# Reading an antibody interface with uroporphyrin-III methyltransferase

Target, uroporphyrin-III methyltransferase: MIIHCKRAYEAASAGDGQRFLVDRLWPRGVSREQLQAQWLKDVAPSTELRQWFDHRAERWDAFRQRYQQELAAHPQLLAPLRDALDAGPVTLVYGARDTEHNQAVALREYLLSHPRRTP

Starting antibody Fv, numbered sequentially along each chain: VH: QVQLVQSGAEVKKPGSSVKVSCKASGYTFAEHYTHWVRQAPGQGLEWMGEILLYYDETDYNQRFKGRVTITADESTSTAYMELSSLRSEDTAVYYCARENPGMSTALDIWGQGTLVTVSS VL: DIVMTQTPLSLSVTPGQPASISCRSSQSVINVLGINSLHWYLQKPGQSPQLLIYEGSKRFSGVPDRFSGSGSGTDFTLKISRVEAEDVGVYYCMQGKEDPFTFGQGTKLEIK

Here is the predicted structure of the unmutated complex.
Amino acid sequence: MIIHCKRAYEAASAGDGQRFLVDRLWPRGVSREQLQAQWLKDVAPSTELRQWFDHRAERWDAFRQRYQQELAAHPQLLAPLRDALDAGPVTLVYGARDTEHNQAVALREYLLSHPRRTP
Amino acid sequence: QVQLVQSGAEVKKPGSSVKVSCKASGYTFAEHYTHWVRQAPGQGLEWMGEILLYYDETDYNQRFKGRVTITADESTSTAYMELSSLRSEDTAVYYCARENPGMSTALDIWGQGTLVTVSS
Amino acid sequence: DIVMTQTPLSLSVTPGQPASISCRSSQSVINVLGINSLHWYLQKPGQSPQLLIYEGSKRFSGVPDRFSGSGSGTDFTLKISRVEAEDVGVYYCMQGKEDPFTFGQGTKLEIK
């Protein structure tokens, strides 16, 4: 599985594959034509969790665990991402300035550690 | 049916304050910037400020020098604009407007406007 | 603050004829993503403003195709290919590149 994380403000590239915006807010000032990503708003962290995290790096480990619990509770929301990963690379697009401590990174970790398992 | 519905017209005396409400329906209020814009009689449009609850952000036009306070209540999906130390030149129609996130910073939905008259 | 200057301030047009409104900004309204943060509104008599054109050239939903926007950076134009009676009102350009958001003075369109 190839999963990239890119900020909404970085240029798309040929290797991105299918692009998904994993943010509850559309990145301010970005046009729909420029982003060219499917908006998976409901895959993003809950409003309460995002507001509690508030980009605070000391909260990262707790945020990661709580967000992955949210993902585990609603596996059906990941179907578009899992279907796209069966077809090729996927890029998780996000708006946050912190490139290391954001929901796209946590979602990537979750998908890599919880692949579709079929005997 | 996305809409913004504002409170009714008000008549105020100089030196007092006014608080105009703007109730949103048909969308997730906390996830959109709400703007306040005013228009004095026979005049153009003047931006007053903005609020976004998702990040707890507010910004103001410095022209008002702290006389304007913009707040919001998520539980009622309502934004408020309070203008203090009113003067006769504050007589205007006050609008709220929603920013559409996919259209840069365009304001796609506007309230009906609230006339505030300041007279002695 | 970015100053927005509209010309003309008043325009009287025979029905069926074209109209053109210019908007100039004191500095570029292109945001960090290369998008023109310049938007056009129409305020019909007695009504709230309504969005016509966003990002310099894109028509908002439900806006007739006789309205078009063009330009980039500091110079923008709104055109109406064939003016109709329902087009009367005041047209405003607005920059949303930076705070404070600022409007042009408005262009009043009338039918003669």
């Amino acid at each position: 599985m190839i999963i990239h994380c890119k900020r909404a403000y970085e240029a798309a590239s040929a290797g991105d594959g299918q692009r998904f915006l994993v943010d509850r807010l559309w990145p301010r000032g970005v046009s729909r034509e420029q982003l060219q990503a499917q908006w998976l708003k409901d895959v993003a962290p809950s409003t309460e969790l995002r507001q509690w995290f508030d980009h605070r790096a000391e909260r990262w480990d707790a945020f990661r665990q709580r967000y992955q619990q949210e993902l585990a509770a609603h596996p059906q929301l990941l179907a578009p991402l899992r279907d796209a990963l069966d077809a090729g690379p996927v890029t998780l697009v996000y708006g946050a300035r912190d490139t290391e401590h954001n929901q796209a990174v946590a979602l990537r970790e979750y998908l890599l550690s919880h692949p579709r398992r079929t005997p | 049916q996305v809409q913004l519905v504002q409170s009714g017209a008000e008549v105020k005396k100089p030196g007092s304050s006014v608080k105009v409400s703007c109730k949103a329906s048909g969308y997730t209020f906390a996830e959109h910037y709400t703007h306040w814009v005013r228009q004095a009689p026979g005049q153009g449009l003047e931006w007053m400020g903005e609020i976004l609850l998702y990040y707890d952000e507010t910004d103001y036009n410095q022209r008002f020098k702290g006389r304007v306070t913009i707040t919001a209540d998520e539980s009622t999906s309502t934004a408020y604009m309070e203008l203090s130390s009113l003067r006769s030149e504050d007589t205007a129609v006050y609008y709220c407007a929603r920013e559409n996130p996919g259209m840069s910073t365009a304001l796609d939905i506007w309230g009906q406007g609230t006339l505030v008259t300041v007279s002695s | 603050d970015i100053v927005m200057t509209q010309t003309p301030l008043s325009l009287s047009v025979t029905p069926g004829q074209p109209a053109s409104i210019s908007c100039r900004s004191s500095q570029s309204v292109i945001n960090v993503l290369g998008i023109n943060s310049l938007h056009w509104y129409l305020q019909k008599p007695g009504q709230s403003p309504q969005l016509l054109i966003y990002e310099g050239s894109k028509r908002f939903s439900g806006v007739p195709d006789r309205f078009s926007g063009s330009g980039s950076g500091t110079d923008f134009t709104l055109k109406i290919s064939r003016v109709e009676a329902e087009d009367v009102g005041v047209y405003y350009c607005m920059q949303g590149k930076e705070d404070p958001f600022t409007f042009g003075q408005g262009t009043k369109l009338e039918i003669k």

Every structure and binding outcome here is predicted from a model of the interface, and none is measured.

## The rim around the target's Arg24–Ser31 loop

In which direction does light Ile35→Leu push binding? Nowhere; predicted binding stays put. In CDR-L1, isoleucine rests against target Val30 and Ser31, where a loop runs into a helix. Leucine keeps these contacts and also reaches target Gln34, but a similarly sized hydrocarbon seems to offer no advantage. The starting design remains the parent sequence, which changes only when a mutant outranks it.

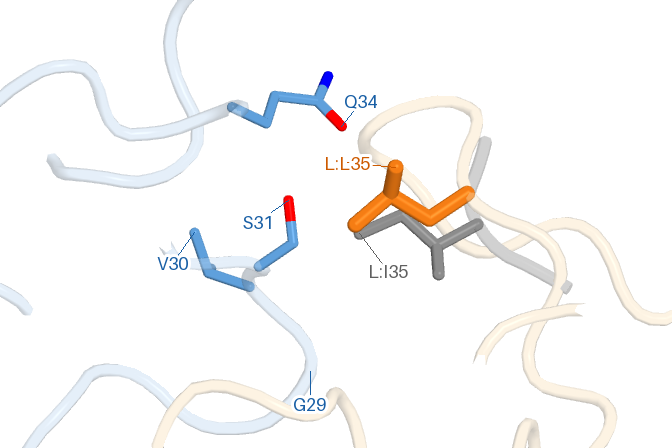
Light Ile35→Leu, with the old side chain gray, the new one orange, and target Gly29, Val30, Ser31 and Gln34 blue. Only one of the repeated predictions is pictured each time, with dashes for its possible hydrogen bonds; the text counts only contacts that most of the models share.

Would heavy Gly102→Glu make the binder better? Probably not; it looks unchanged in the model. This CDR-H3 glycine only grazes the target. Glutamate lies against target Trp26 and forms a salt bridge with Arg32, while heavy Thr105 meets target Arg28. The cost of desolvating a charge or losing glycine's flexibility may cancel these gains.

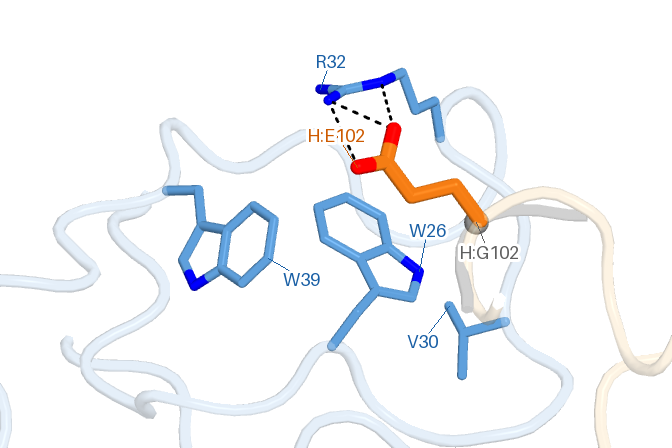
Heavy Gly102→Glu with target Trp26, Val30, Arg32 and Trp39.

Does light Phe101→Ser make this a better binder? No, it is predicted to be no different. The CDR-L3 ring just brushes target Arg28, and serine makes no lasting contact, so the ring probably contributes little directly.

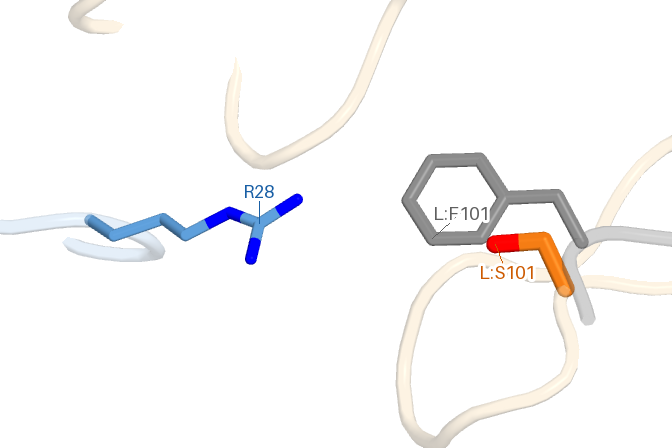
Light Phe101→Ser with target Arg28.

Does heavy Tyr54→Phe weaken the interaction? No, the modeled interaction is essentially unaffected. Either CDR-H2 ring sits against target Arg24, Leu25, Thr47 and Arg50, and the residue's backbone hydrogen-bonds to target Gln51. Heavy Tyr55 gains a hydrogen bond to target Arg50, while heavy Glu31 loses its salt bridge with target Arg24. On balance, the hydroxyl appears dispensable in this parent sequence.

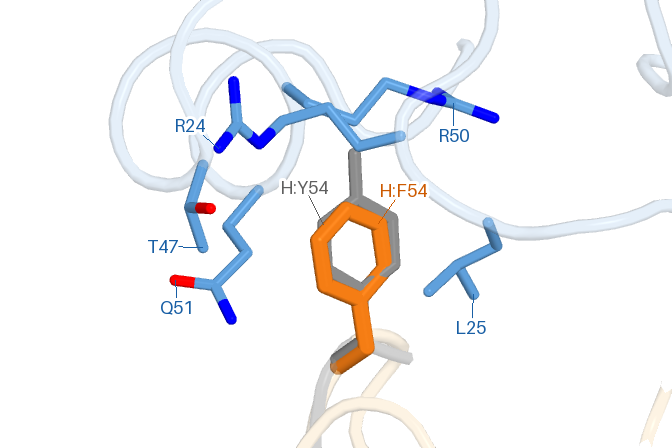
Heavy Tyr54→Phe with target Arg24, Leu25, Thr47, Arg50 and Gln51.

## The light chain facing target Arg28 to Gln34

Up, down or flat: how does light Ile35→Ser affect binding? Up, by prediction. Serine gives up isoleucine's packing against target Val30 and Ser31 and only skims Gln34. Since leucine is no better than isoleucine, bulk here may crowd the target or keep CDR-L1 from settling. This mutant becomes the parent sequence.

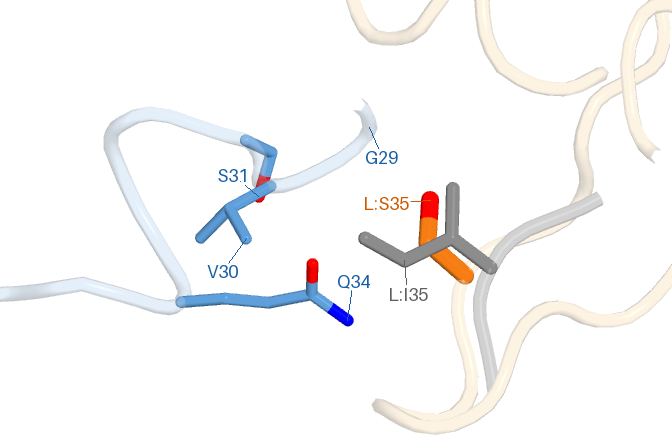
Light Ile35→Ser with target Gly29, Val30, Ser31 and Gln34.

In which direction does light Asn31→Leu push binding? Upward, in the model. The CDR-L1 asparagine hydrogen-bonds to the backbone of target Gly29, whereas leucine lies against that residue. Glycine leaves its backbone accessible, and covering it may be worth more than a hydrogen bond that water could also supply. The mutation is carried forward.

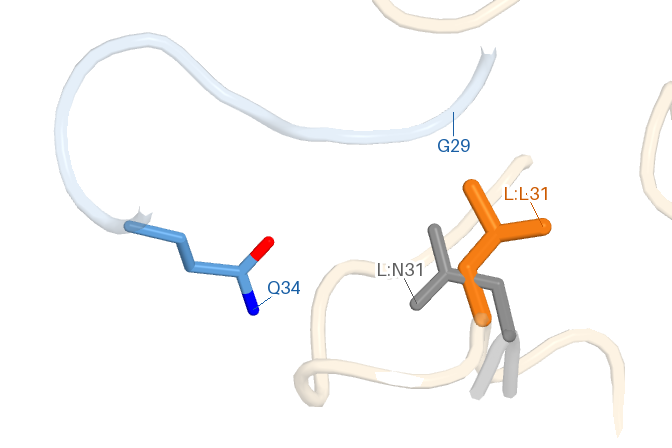
Light Asn31→Leu with target Gly29 and Gln34.

Would light Asp99→Lys make the binder better? Probably, yes; predicted binding improves. The CDR-L3 aspartate has no stable target contact, and lysine puts a positive charge near target Arg28, which would normally be unfavorable. Heavy Thr105 now touches that arginine, but it also does so in the neutral heavy Gly102→Glu mutant. The contacts do not explain the gain. The lysine joins the parent sequence.

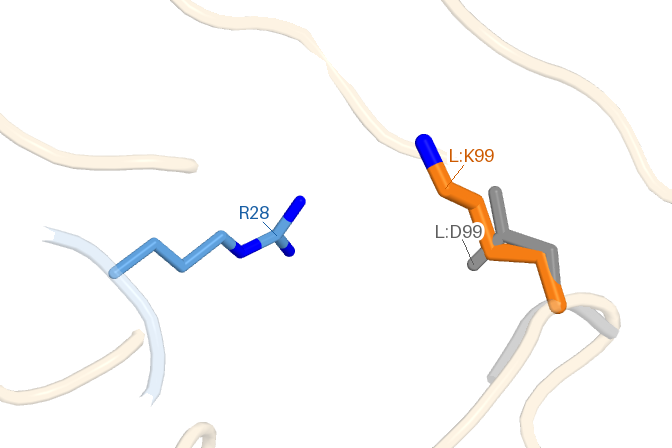
Light Asp99→Lys with target Arg28.

## The target's basic residues and its Tyr9 patch

Does heavy Glu31→Trp make this a better binder? No, the prediction is a worse one. In CDR-H1, glutamate forms salt bridges with target Arg24 and Lys41 and touches Leu25. Tryptophan leans on Arg24 and Leu25 but cannot pair with a charge. This basic patch seems to value an acid over a larger surface, and glutamate stays.

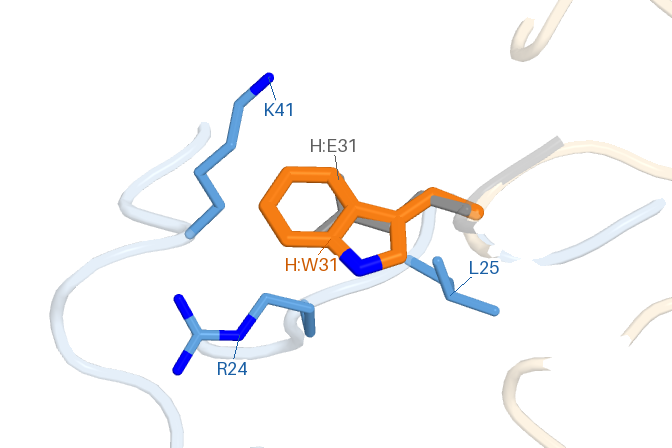
Heavy Glu31→Trp with target Arg24, Leu25 and Lys41.

Does heavy Ser104→Phe weaken the interaction? Yes, the computed interaction is far weaker. The CDR-H3 serine makes only glancing contact with target Gly29 and Ser31, while phenylalanine presses against Arg28 and Gly29. Elsewhere, heavy Thr105 leaves target Arg28, light Val32 leaves target Tyr9, and the backbone of heavy Tyr54 loses its hydrogen bond to target Arg50. Such scattered losses suggest that the ring wedges the partners out of position. Serine is kept.

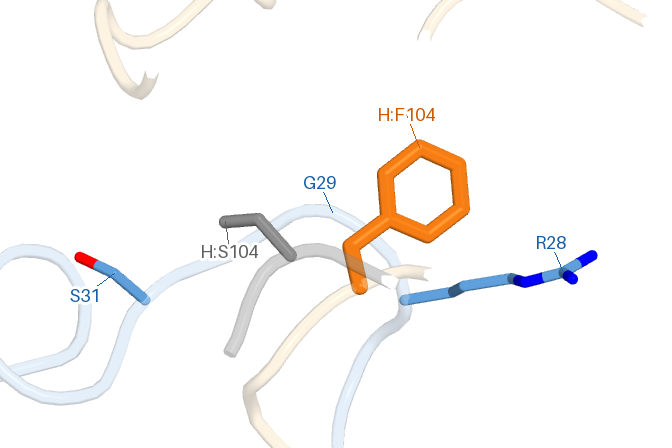
Heavy Ser104→Phe with target Arg28, Gly29 and Ser31.

Up, down or flat: how does light Leu33→Lys affect binding? Sharply down, the model predicts. This CDR-L1 leucine nestles among target Tyr9, Glu10, Val30 and Gln34. Lysine keeps much of that packing and adds hydrogen bonds to the backbone of target Ala8 and Glu10. However, light Val32 again parts from target Tyr9, and heavy Tyr54 loses its backbone bond to target Arg50. A charge on this partly hydrophobic patch probably costs more than the new bonds repay, and leucine stays.

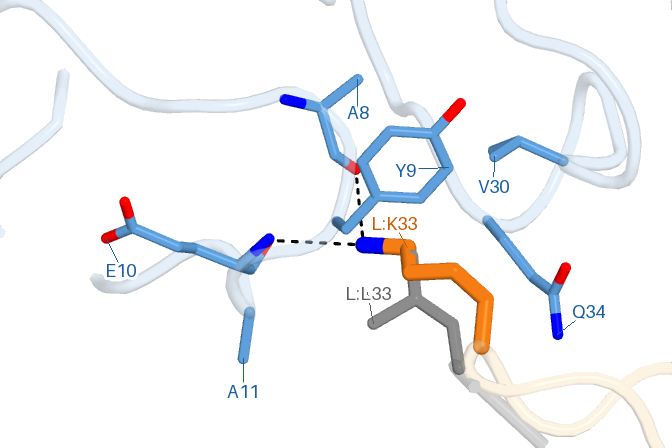
Light Leu33→Lys with target Ala8, Tyr9, Glu10, Ala11, Val30 and Gln34.

In which direction does heavy Thr105→Leu push binding? Upward, by prediction. Both side chains rest against target Arg28 from CDR-H3, but the larger, nonpolar leucine may cover the arginine's carbon chain or flat face better. Heavy Tyr54 also gains a hydrogen bond to target Arg50, while light Val32 loses contact with target Tyr9, so that loss alone need not be damaging. This mutant becomes the parent sequence.

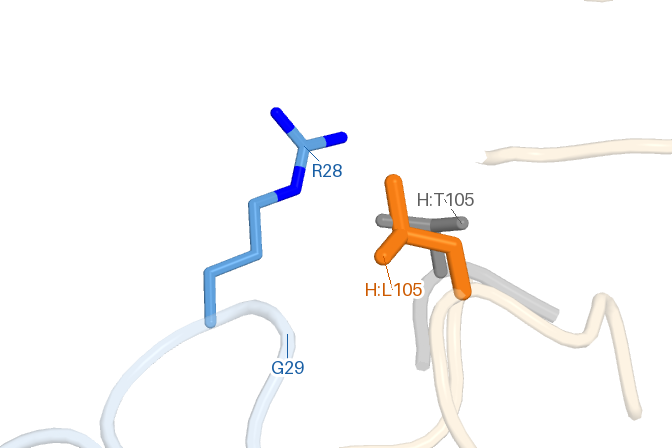
Heavy Thr105→Leu with target Arg28 and Gly29.

## The target's helices and neighboring Leu25 and Trp26

Would heavy Tyr55→Thr make the binder better? Probably not; predicted binding looks unchanged. The CDR-H2 tyrosine lies against target Leu25 and Arg50, which threonine hardly reaches, and heavy Tyr54 loses its hydrogen bonds to Arg50. The contacts do not show why these losses are tolerated. With no gain, the parent sequence keeps tyrosine.

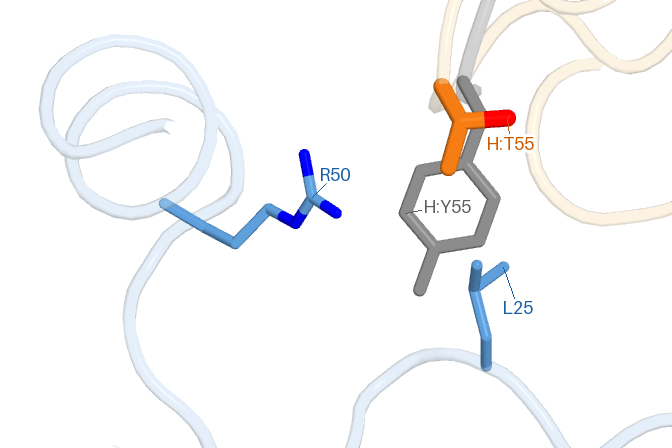
Heavy Tyr55→Thr with target Leu25 and Arg50.

Does heavy Pro101→Glu make this a better binder? No, it is no different in the model. Glutamate keeps the CDR-H3 proline's contact with target Trp26, adds Trp39 and forms a salt bridge with Arg32. As at heavy position 102, pairing with this arginine brings no net benefit, perhaps because desolvation and the loss of proline's rigidity offset it. Proline remains.

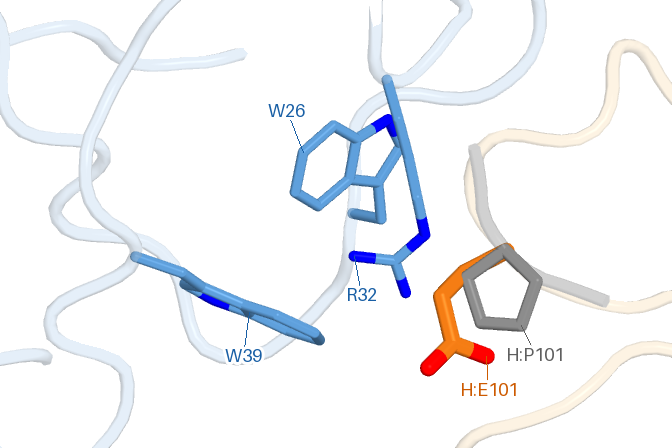
Heavy Pro101→Glu with target Trp26, Arg32 and Trp39.

Does light Ser35→Met weaken the interaction? Yes, it is predicted to. Serine sits at the fringe of target Gly29, Ser31 and Gln34, whereas methionine packs against Ser31 and Gln34. Together with the isoleucine and leucine results, this suggests that a small polar residue suits the position better than a large hydrophobic one, even with less contact. Serine stays.

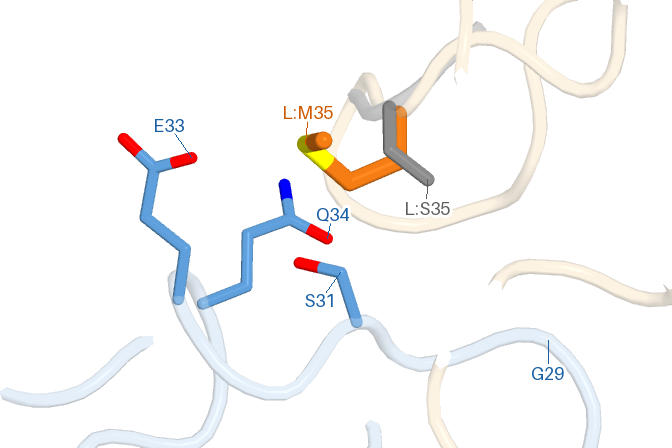
Light Ser35→Met with target Gly29, Ser31, Glu33 and Gln34.

Up, down or flat: how does heavy Met103→Arg affect binding? Flat, as computed. The CDR-H3 methionine has no consistent target contact. Arginine lies against target Arg32, bringing like charges together, while heavy Pro101 leaves target Trp26 and heavy Tyr54 loses a hydrogen bond to target Arg50. The new packing may balance these costs. The mutation is not kept.

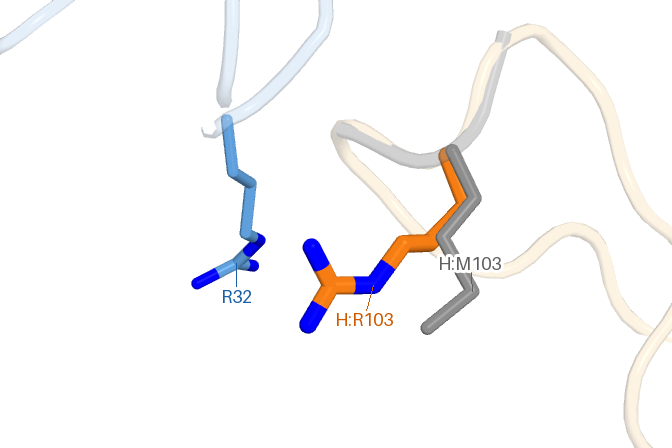
Heavy Met103→Arg with target Arg32.

In which direction does heavy Leu52→Lys push binding? Downward, in the model. The CDR-H2 leucine makes a hydrophobic contact with target Leu25. Lysine gives that up and brings a positive charge near target Arg28, which the parent sequence holds with heavy Glu50 and Glu99. Lost packing and repulsion probably both contribute, and leucine is retained.

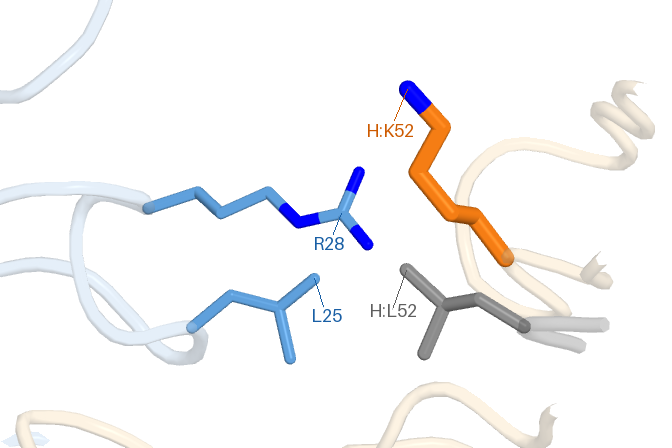
Heavy Leu52→Lys with target Leu25 and Arg28.

## The whole interface

The best design combines light Asn31→Leu/Ile35→Ser/Asp99→Lys with heavy Thr105→Leu. It is predicted to bind far better than the starting design, and its interface is modeled with confidence.

Its sequence: VH: QVQLVQSGAEVKKPGSSVKVSCKASGYTFAEHYTHWVRQAPGQGLEWMGEILLYYDETDYNQRFKGRVTITADESTSTAYMELSSLRSEDTAVYYCARENPGMSLALDIWGQGTLVTVSS VL: DIVMTQTPLSLSVTPGQPASISCRSSQSVILVLGSNSLHWYLQKPGQSPQLLIYEGSKRFSGVPDRFSGSGSGTDFTLKISRVEAEDVGVYYCMQGKEKPFTFGQGTKLEIK

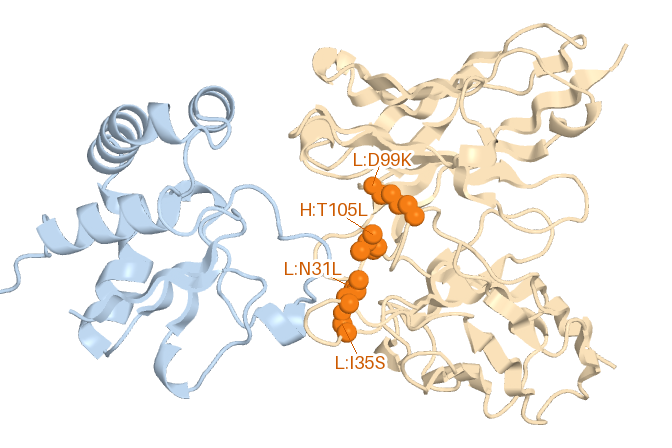
The final complex, with the target pale blue, the binder pale orange, and side chains that differ from the start as orange spheres.

The predictions favor a binder that surrounds the target's Arg24–Ser31 loop with acids and moderately sized hydrophobic residues. Heavy Glu31 pairs with target Arg24 and Lys41. Target Arg28 meets heavy Glu50, Glu99 and Tyr33, and target Glu33 meets light Lys58, although no mutant tests these binder residues. Leucine is favored at heavy 52 against target Leu25, heavy 105 against target Arg28, light 31 against target Gly29, and light 33 against target Tyr9 and Val30. Either tyrosine or phenylalanine serves at heavy 54, and lysine is preferred to aspartate at light 99 for unclear reasons.

The predictions also favor keeping light 35 and heavy 104 small, retaining the acid at heavy 31, and avoiding lysine at light 33 and heavy 52. Added contact alone is a poor guide: salt bridges to target Arg32 bring no predicted gain, and a bulky ring at heavy 104 brings a large predicted loss.